The target is a Glyoxalase/Bleomycin resistance protein/Dioxygenase superfamily protein from Piscibacillus halophilus.

Target sequence: MSEKFIERIDAVFLPVNDLEKSLQWYQETFNFEIVWRNERMVGLLIVPNVGFHLVEVPDWKPDNRYTPINFAVKNADDVREILINQGVKVSEWRQGQPKRFDFWDLSGNAISLIEL

Starting nanobody, numbered sequentially along the chain: DVQLVESGGGLVQAGGSLRVSCAASGRTSSISDMGWFRQAPGKEREFVAAIGWSGSFTYYADSVKGRFTISRDSAKNTVYLQMNSLKPEDTAVYYCAAIPKGSTYYLKRPEDYNYWGQGTQVTVSS

Structure prediction before any mutation:
Amino acid sequence: MSEKFIERIDAVFLPVNDLEKSLQWYQETFNFEIVWRNERMVGLLIVPNVGFHLVEVPDWKPDNRYTPINFAVKNADDVREILINQGVKVSEWRQGQPKRFDFWDLSGNAISLIEL
Amino acid sequence: DVQLVESGGGLVQAGGSLRVSCAASGRTSSISDMGWFRQAPGKEREFVAAIGWSGSFTYYADSVKGRFTISRDSAKNTVYLQMNSLKPEDTAVYYCAAIPKGSTYYLKRPEDYNYWGQGTQVTVSS
């Protein structure tokens, strides 16, 4: 019987077209903590032990067939309003539970946002 | 081959402002990001602010955010720290530090910075 030795998903590495502009956008929008960087990447923490890192990939074209990342929030109505007021592209509310919608970052990456 | 020299420290009353500078010389083309750290007597050196080589990336410690501004003049190879609304707890020796190109570094870890200045004293009286 194999022992379970994976502790957690440590981080997501998200490709972006322009690291500096994307970092500014993510900081202004979500206020993630910046922990490390180099010339092509920046390490962000959503909360302790949950990494959301940006990697510069020039001419990145996201795959729109799936939204593999979910952000969980306490009040999705408030967050959706914030994103709309900042000019962020958002979807209509998705049918079903949990309450959710999608948004797109500056590079066209789609991320789902769900209400806890 | 890279030398960092801080200047502009001094004595200032609480609520006042002061600007410290860090001039880089030598093989300045080999350095990338730069930052400021500070050390009060009996305490460990702590992160204050960082700036990217282009000048557009900036990041601040929570204790100084909104009061301090880091900036960079690439033509003069100089980084500045404008310190406003100074408090007695800002009293420390302020050190300039730099990262060589190609490095991955943790912004708040002094041991990840390769080049250091000798420091400039800032004293904030109450």

All structures here are computer models, and every binding outcome is predicted from them rather than measured.

## Step 1

How does the starting design, the first baseline, respond to alanine in place of Gly102 and arginine in place of Lys108, both in CDR3?

It ranks lower. Ala102 keeps the backbone hydrogen bond to the target's Glu39, while Arg108 preserves the salt bridge to the target's Glu33 and adds a hydrogen bond to its Ile34 backbone. These contacts do not explain the decline.

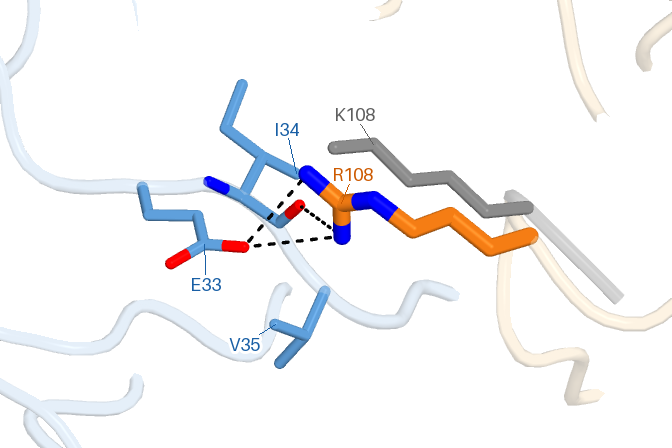
Arginine in place of Lys108 near the target's Glu33, Ile34 and Val35, with the old side chain gray, the new one orange and target residues blue. The close-ups each come from a single predicted structure, whose polar contacts are dashed; the text follows the consensus of the predictions, so the two can differ.

## Step 2

What follows from phenylalanine in place of Ser103 and tryptophan in place of Tyr105?

The nanobody is expected to be a much weaker binder, and its position becomes uncertain. In the baseline, Ser103 grazes the target's Arg37 and Asn38, while Tyr105 lies against Arg37 and hydrogen-bonds with it backbone to backbone. Either larger side chain might crowd this stretch of CDR3.

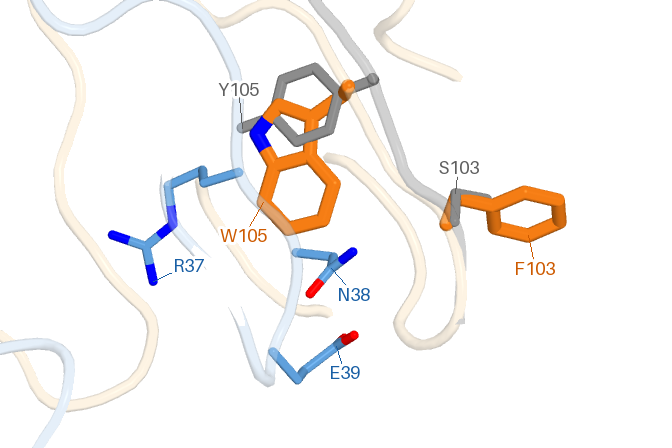
Phenylalanine in place of Ser103 and tryptophan in place of Tyr105, with the target's Arg37, Asn38 and Glu39.

## Step 3

How does the design fare with proline in place of Lys101 and leucine in place of Gly102?

It ranks below the baseline. Position 101 still only brushes the target's Glu39, and Leu102 keeps the backbone hydrogen bond to that residue while also resting against it. Both replacements of Gly102 occur in lower-ranked designs, so the loop may need glycine's flexibility, though neither is tested alone.

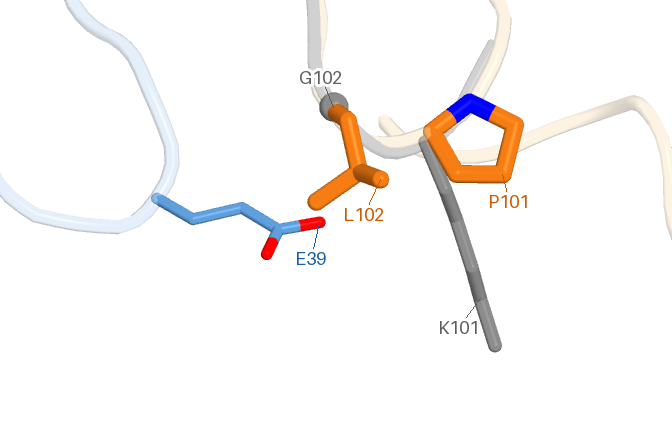
Proline in place of Lys101 and leucine in place of Gly102, with the target's Glu39.

## Step 4

What is the effect of phenylalanine in place of Tyr105 and isoleucine in place of Leu107?

A weaker binder is expected. Phe105 retains tyrosine's contacts with the target's Arg37. Ile107 still meets the target's Ile34 and Arg37 and bonds to its Val35 backbone, but loses Trp36. That hydrophobic contact may outweigh the new ones that the nanobody's Ser54 and Phe57 make with the target's Glu20.

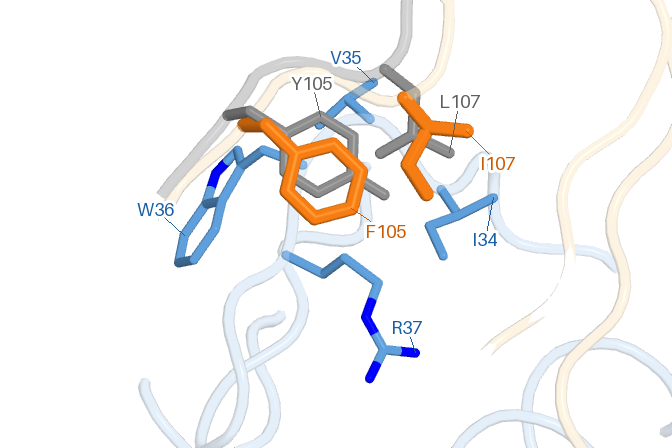
Phenylalanine in place of Tyr105 and isoleucine in place of Leu107, with target residues Ile34 through Arg37.

## Step 5

What happens with glutamate in place of Phe57, in CDR2, and aspartate in place of Thr104?

The design ranks far lower and cannot be placed reliably. Phe57 normally covers the target's Leu23, Ile34 and Arg37, while Thr104 leans on its Trp36 and hydrogen-bonds to Asn38. Burying negative charge against these partly nonpolar surfaces is probably costly.

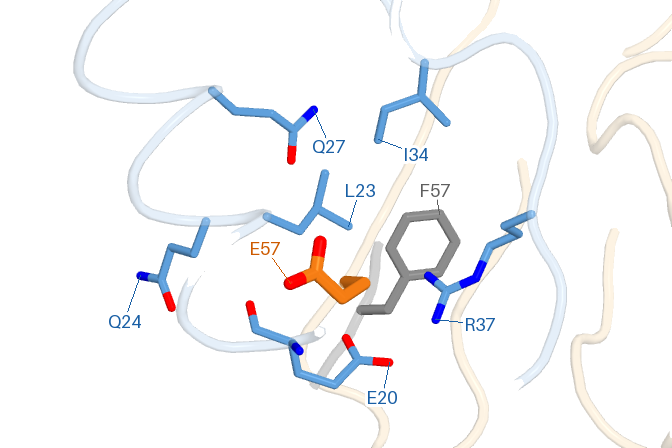
Glutamate in place of Phe57, with target residues including Leu23, Ile34 and Arg37.

## Step 6

Where do arginine in place of Ser56 and glutamine in place of Tyr105 leave the design?

It ranks far below the baseline, with no dependable binding arrangement. Ser56 only skims the target's Glu20, whereas Tyr105 lays its ring along Arg37. Losing that flat surface is a plausible cause, but the bulky arginine could also contribute.

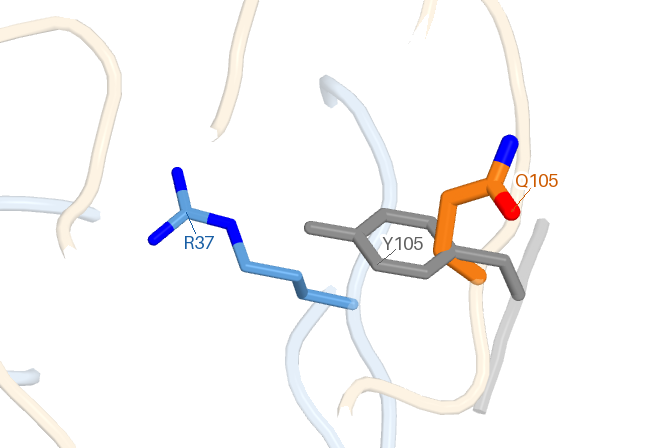
Glutamine in place of Tyr105, with the target's Arg37.

## Step 7

What comes of serine in place of Asp33, in CDR1, and threonine in place of Ser103?

The nanobody is expected to be a far weaker binder. Its Asp33 forms a salt bridge with the target's Arg37, and neutral serine makes no lasting contact there. Thr103 grazes Arg37 and Asn38 just as serine does, so the missing charge is the likelier cause.

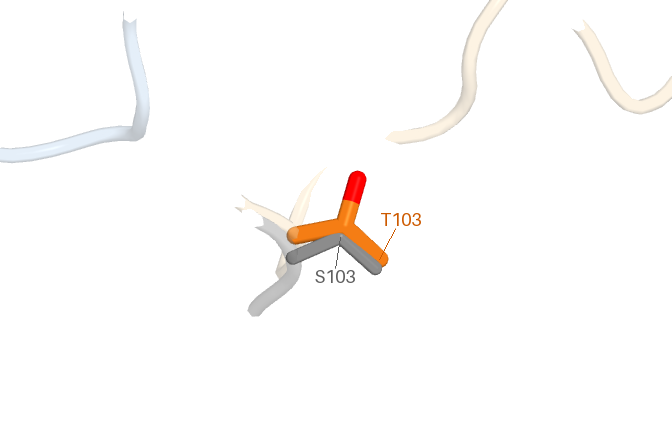
Threonine in place of Ser103, with no target residue close enough to be drawn.

## Step 8

How about threonine in place of Asp33 and phenylalanine in place of Tyr105?

Again the design ranks much lower. The salt bridge to the target's Arg37 disappears, although Phe105 keeps its own contacts with that residue. The nanobody's Leu107 also loses the target's Trp36, so the similar loss in step 4 need not come from isoleucine. The steeper fall here suggests that the salt bridge matters.

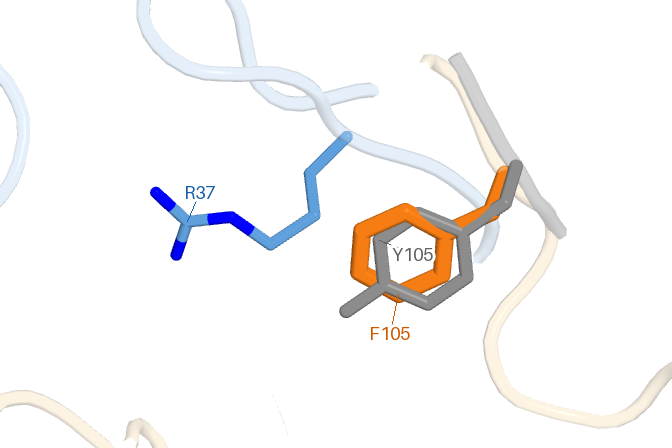
Phenylalanine in place of Tyr105, with the target's Arg37.

## Step 9

What is predicted for asparagine in place of Thr104 and valine in place of Tyr106?

A much weaker binder is expected, and the modelled complex is unreliable. Thr104 and Tyr106 both rest against the target's Trp36, with Tyr106 also reaching Val35. Asparagine is more polar than threonine and valine much smaller than tyrosine, so together they may leave this hydrophobic patch poorly covered.

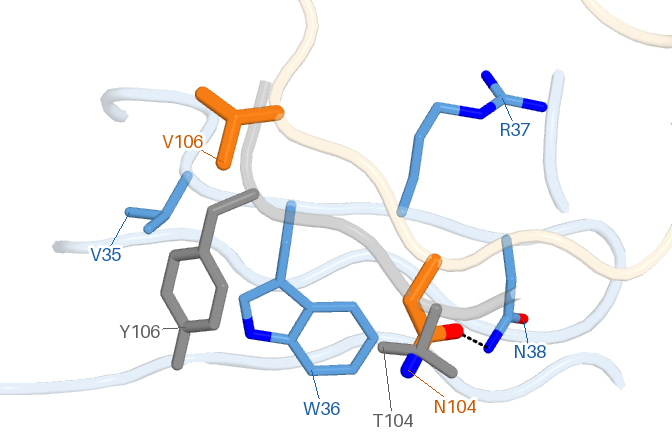
Asparagine in place of Thr104 and valine in place of Tyr106, with target residues Val35 through Asn38.

## Step 10

How does the nanobody respond to asparagine in place of Phe57 and histidine in place of Leu107?

It ranks far lower, and how it would sit on the target is unclear. Phe57 and Leu107 both contact the target's Ile34 and Arg37, extending to Leu23 and Trp36 respectively. Polar side chains probably suit this largely greasy surface poorly.

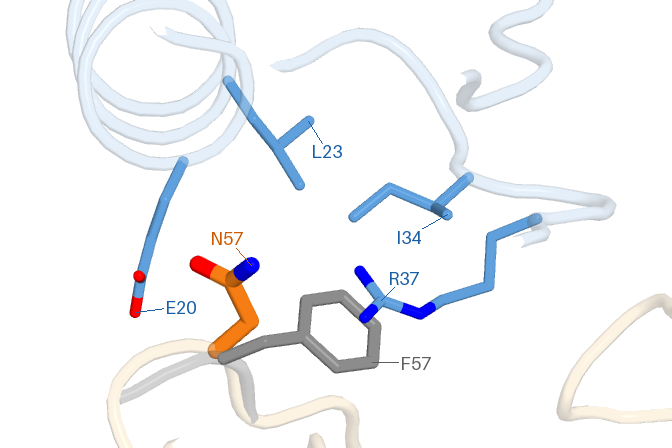
Asparagine in place of Phe57, laid onto the baseline's pose, with the target's Glu20, Leu23, Ile34 and Arg37.

## Step 11

What results from glutamate in place of Asp33 and arginine in place of Thr104?

This variant is expected to be a far weaker binder, with no trustworthy placement. Glutamate keeps the charge that pairs with the target's Arg37, but its extra length may spoil the geometry. Alternatively, arginine may be too large for threonine's spot beside the target's Trp36 and Asn38.

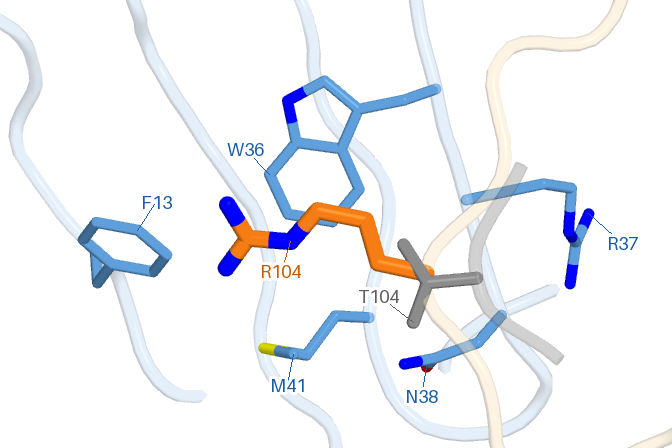
Arginine in place of Thr104, with target residues including Trp36, Arg37 and Asn38.

## Step 12

Where does the design stand with asparagine in place of Ser56 and arginine in place of Tyr106?

It ranks lower. Asn56 makes only glancing contact with the target's Glu20 and Gln24. Arg106 merely skims the target's Val35 and Trp36, where tyrosine sits snugly, suggesting that a flexible, charged chain is a poor substitute for the ring.

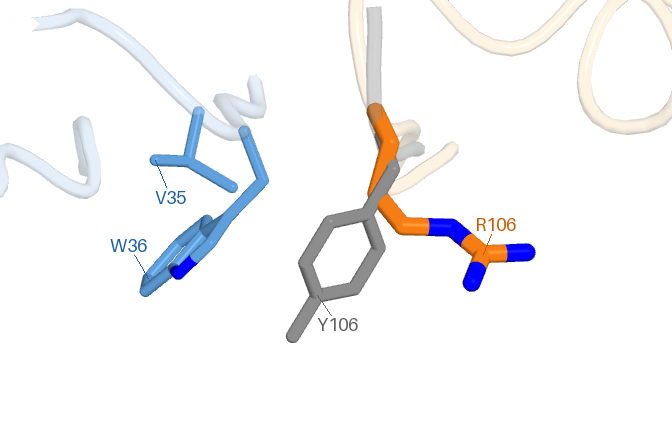
Arginine in place of Tyr106, with the target's Val35 and Trp36.

## Step 13

What happens with proline in place of Ser56 and threonine in place of Ser103?

The design ranks higher and becomes the baseline, carrying both replacements forward. Pro56 settles against Glu20 and Gln24 on the target's helix, where serine only brushes Glu20, and its ring may also stiffen CDR2. Thr103 touches the target's Arg37, Asn38 and Glu39 only lightly. Proline seems the likelier contributor, though it is not tested alone.

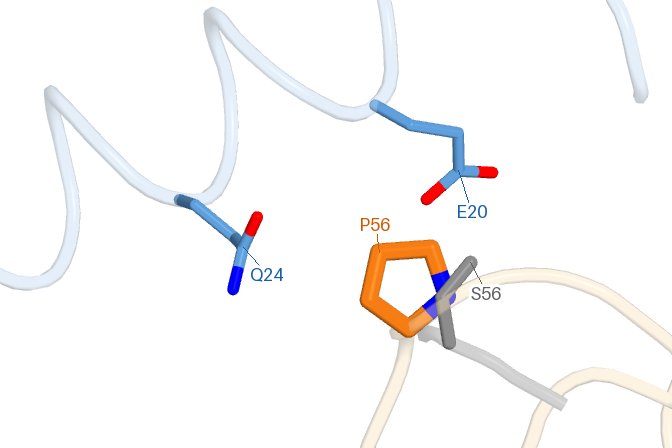
Proline in place of Ser56, with the target's Glu20 and Gln24.

## Step 14

How does this baseline fare with alanine in place of Phe57 and phenylalanine in place of Tyr106?

A much weaker binder is expected. Ala57 gives up the target's Leu23 and Arg37 and just grazes Glu20, while Phe106 stays against Trp36. The nanobody's Pro56 loses its close fit with Glu20, and its Tyr59 trades a hydrogen bond to the target's Ile34 backbone for one to Arg37. Removing the ring at 57 probably unsettles CDR2.

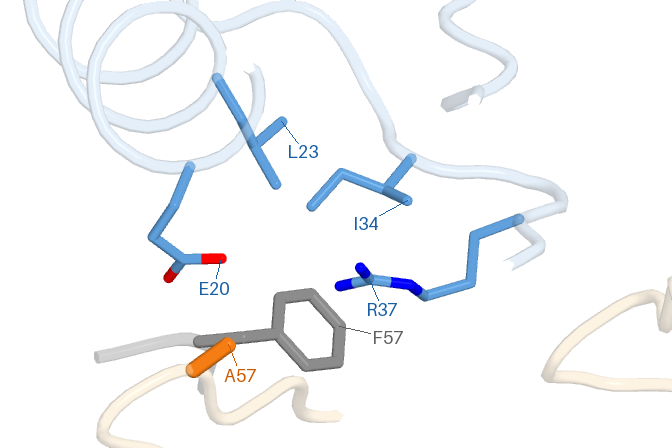
Alanine in place of Phe57, with the target's Glu20, Leu23, Ile34 and Arg37.

## Step 15

What is the effect of tyrosine in place of Ser32, in CDR1, and serine in place of Thr103?

The variant ranks higher, and both replacements are kept. Ser32 hydrogen-bonds to the target's Glu39 in the baseline. Tyr32 instead lies across the target's Arg37, Asn38 and Glu39, hydrogen-bonding to Arg37 and the Asn38 backbone. Position 103 keeps the same faint contacts, so tyrosine's broader reach probably explains the gain.

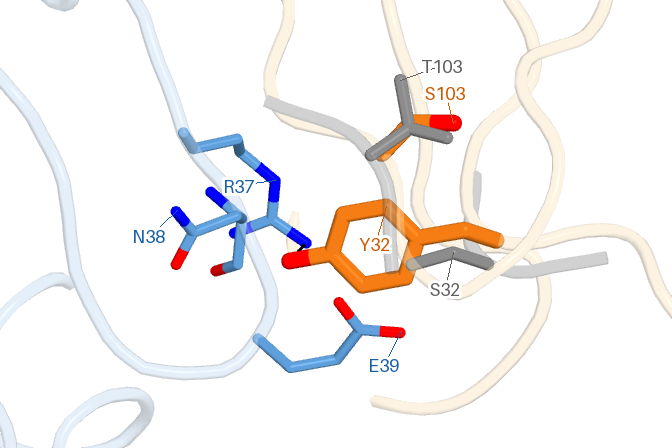
Tyrosine in place of Ser32 and serine in place of Thr103, with the target's Arg37, Asn38 and Glu39.

## What the target wants

The best design overall comes from step 15 and has a confidently modelled interface. It ranks above the start, differing only by tyrosine in place of Ser32 and proline in place of Ser56.

Final sequence: DVQLVESGGGLVQAGGSLRVSCAASGRTSSIYDMGWFRQAPGKEREFVAAIGWSGPFTYYADSVKGRFTISRDSAKNTVYLQMNSLKPEDTAVYYCAAIPKGSTYYLKRPEDYNYWGQGTQVTVSS

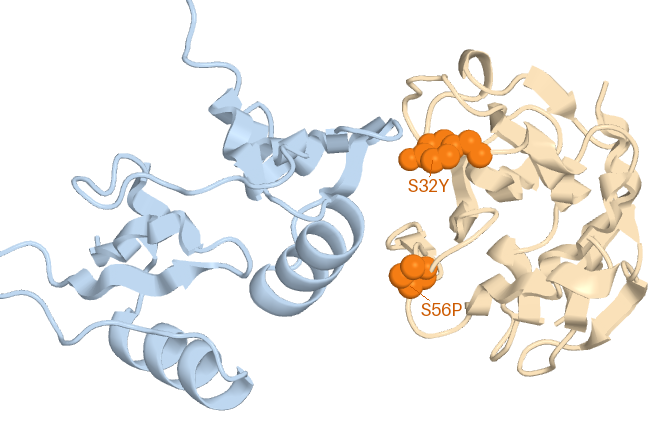
The final complex, with the target pale blue, the nanobody pale orange and side chains that differ from the start as orange spheres.

The predictions favor a binder that follows the target from Glu33 to Glu39 and surrounds its Arg37. On the nanobody, Asp33 supplies a short acidic partner for that arginine, while Tyr32, Phe57 and Tyr105 set aromatic rings against it. Tyr59, Tyr106 and Leu107 cover the target's hydrophobic Ile34 and Trp36, and Phe57 reaches its Leu23. Proline at 56 appears helpful, although it is not among the final model's main contacts.

In CDR3, the models favor keeping the backbone hydrogen bonds from Gly102, Tyr105 and Leu107 to the target's Glu39, Arg37 and Val35. They also favor small, polar Thr104 beside the target's Asn38 and positively charged Lys108 opposite its Glu33.

Because replacements come in pairs, individual blame is tentative. Still, the predictions argue against removing the nanobody's charge at 33, shrinking the rings at 57 or 106, putting polar side chains at 57 or 107, placing a charge at 104, or adding much bulk across positions 102 to 105.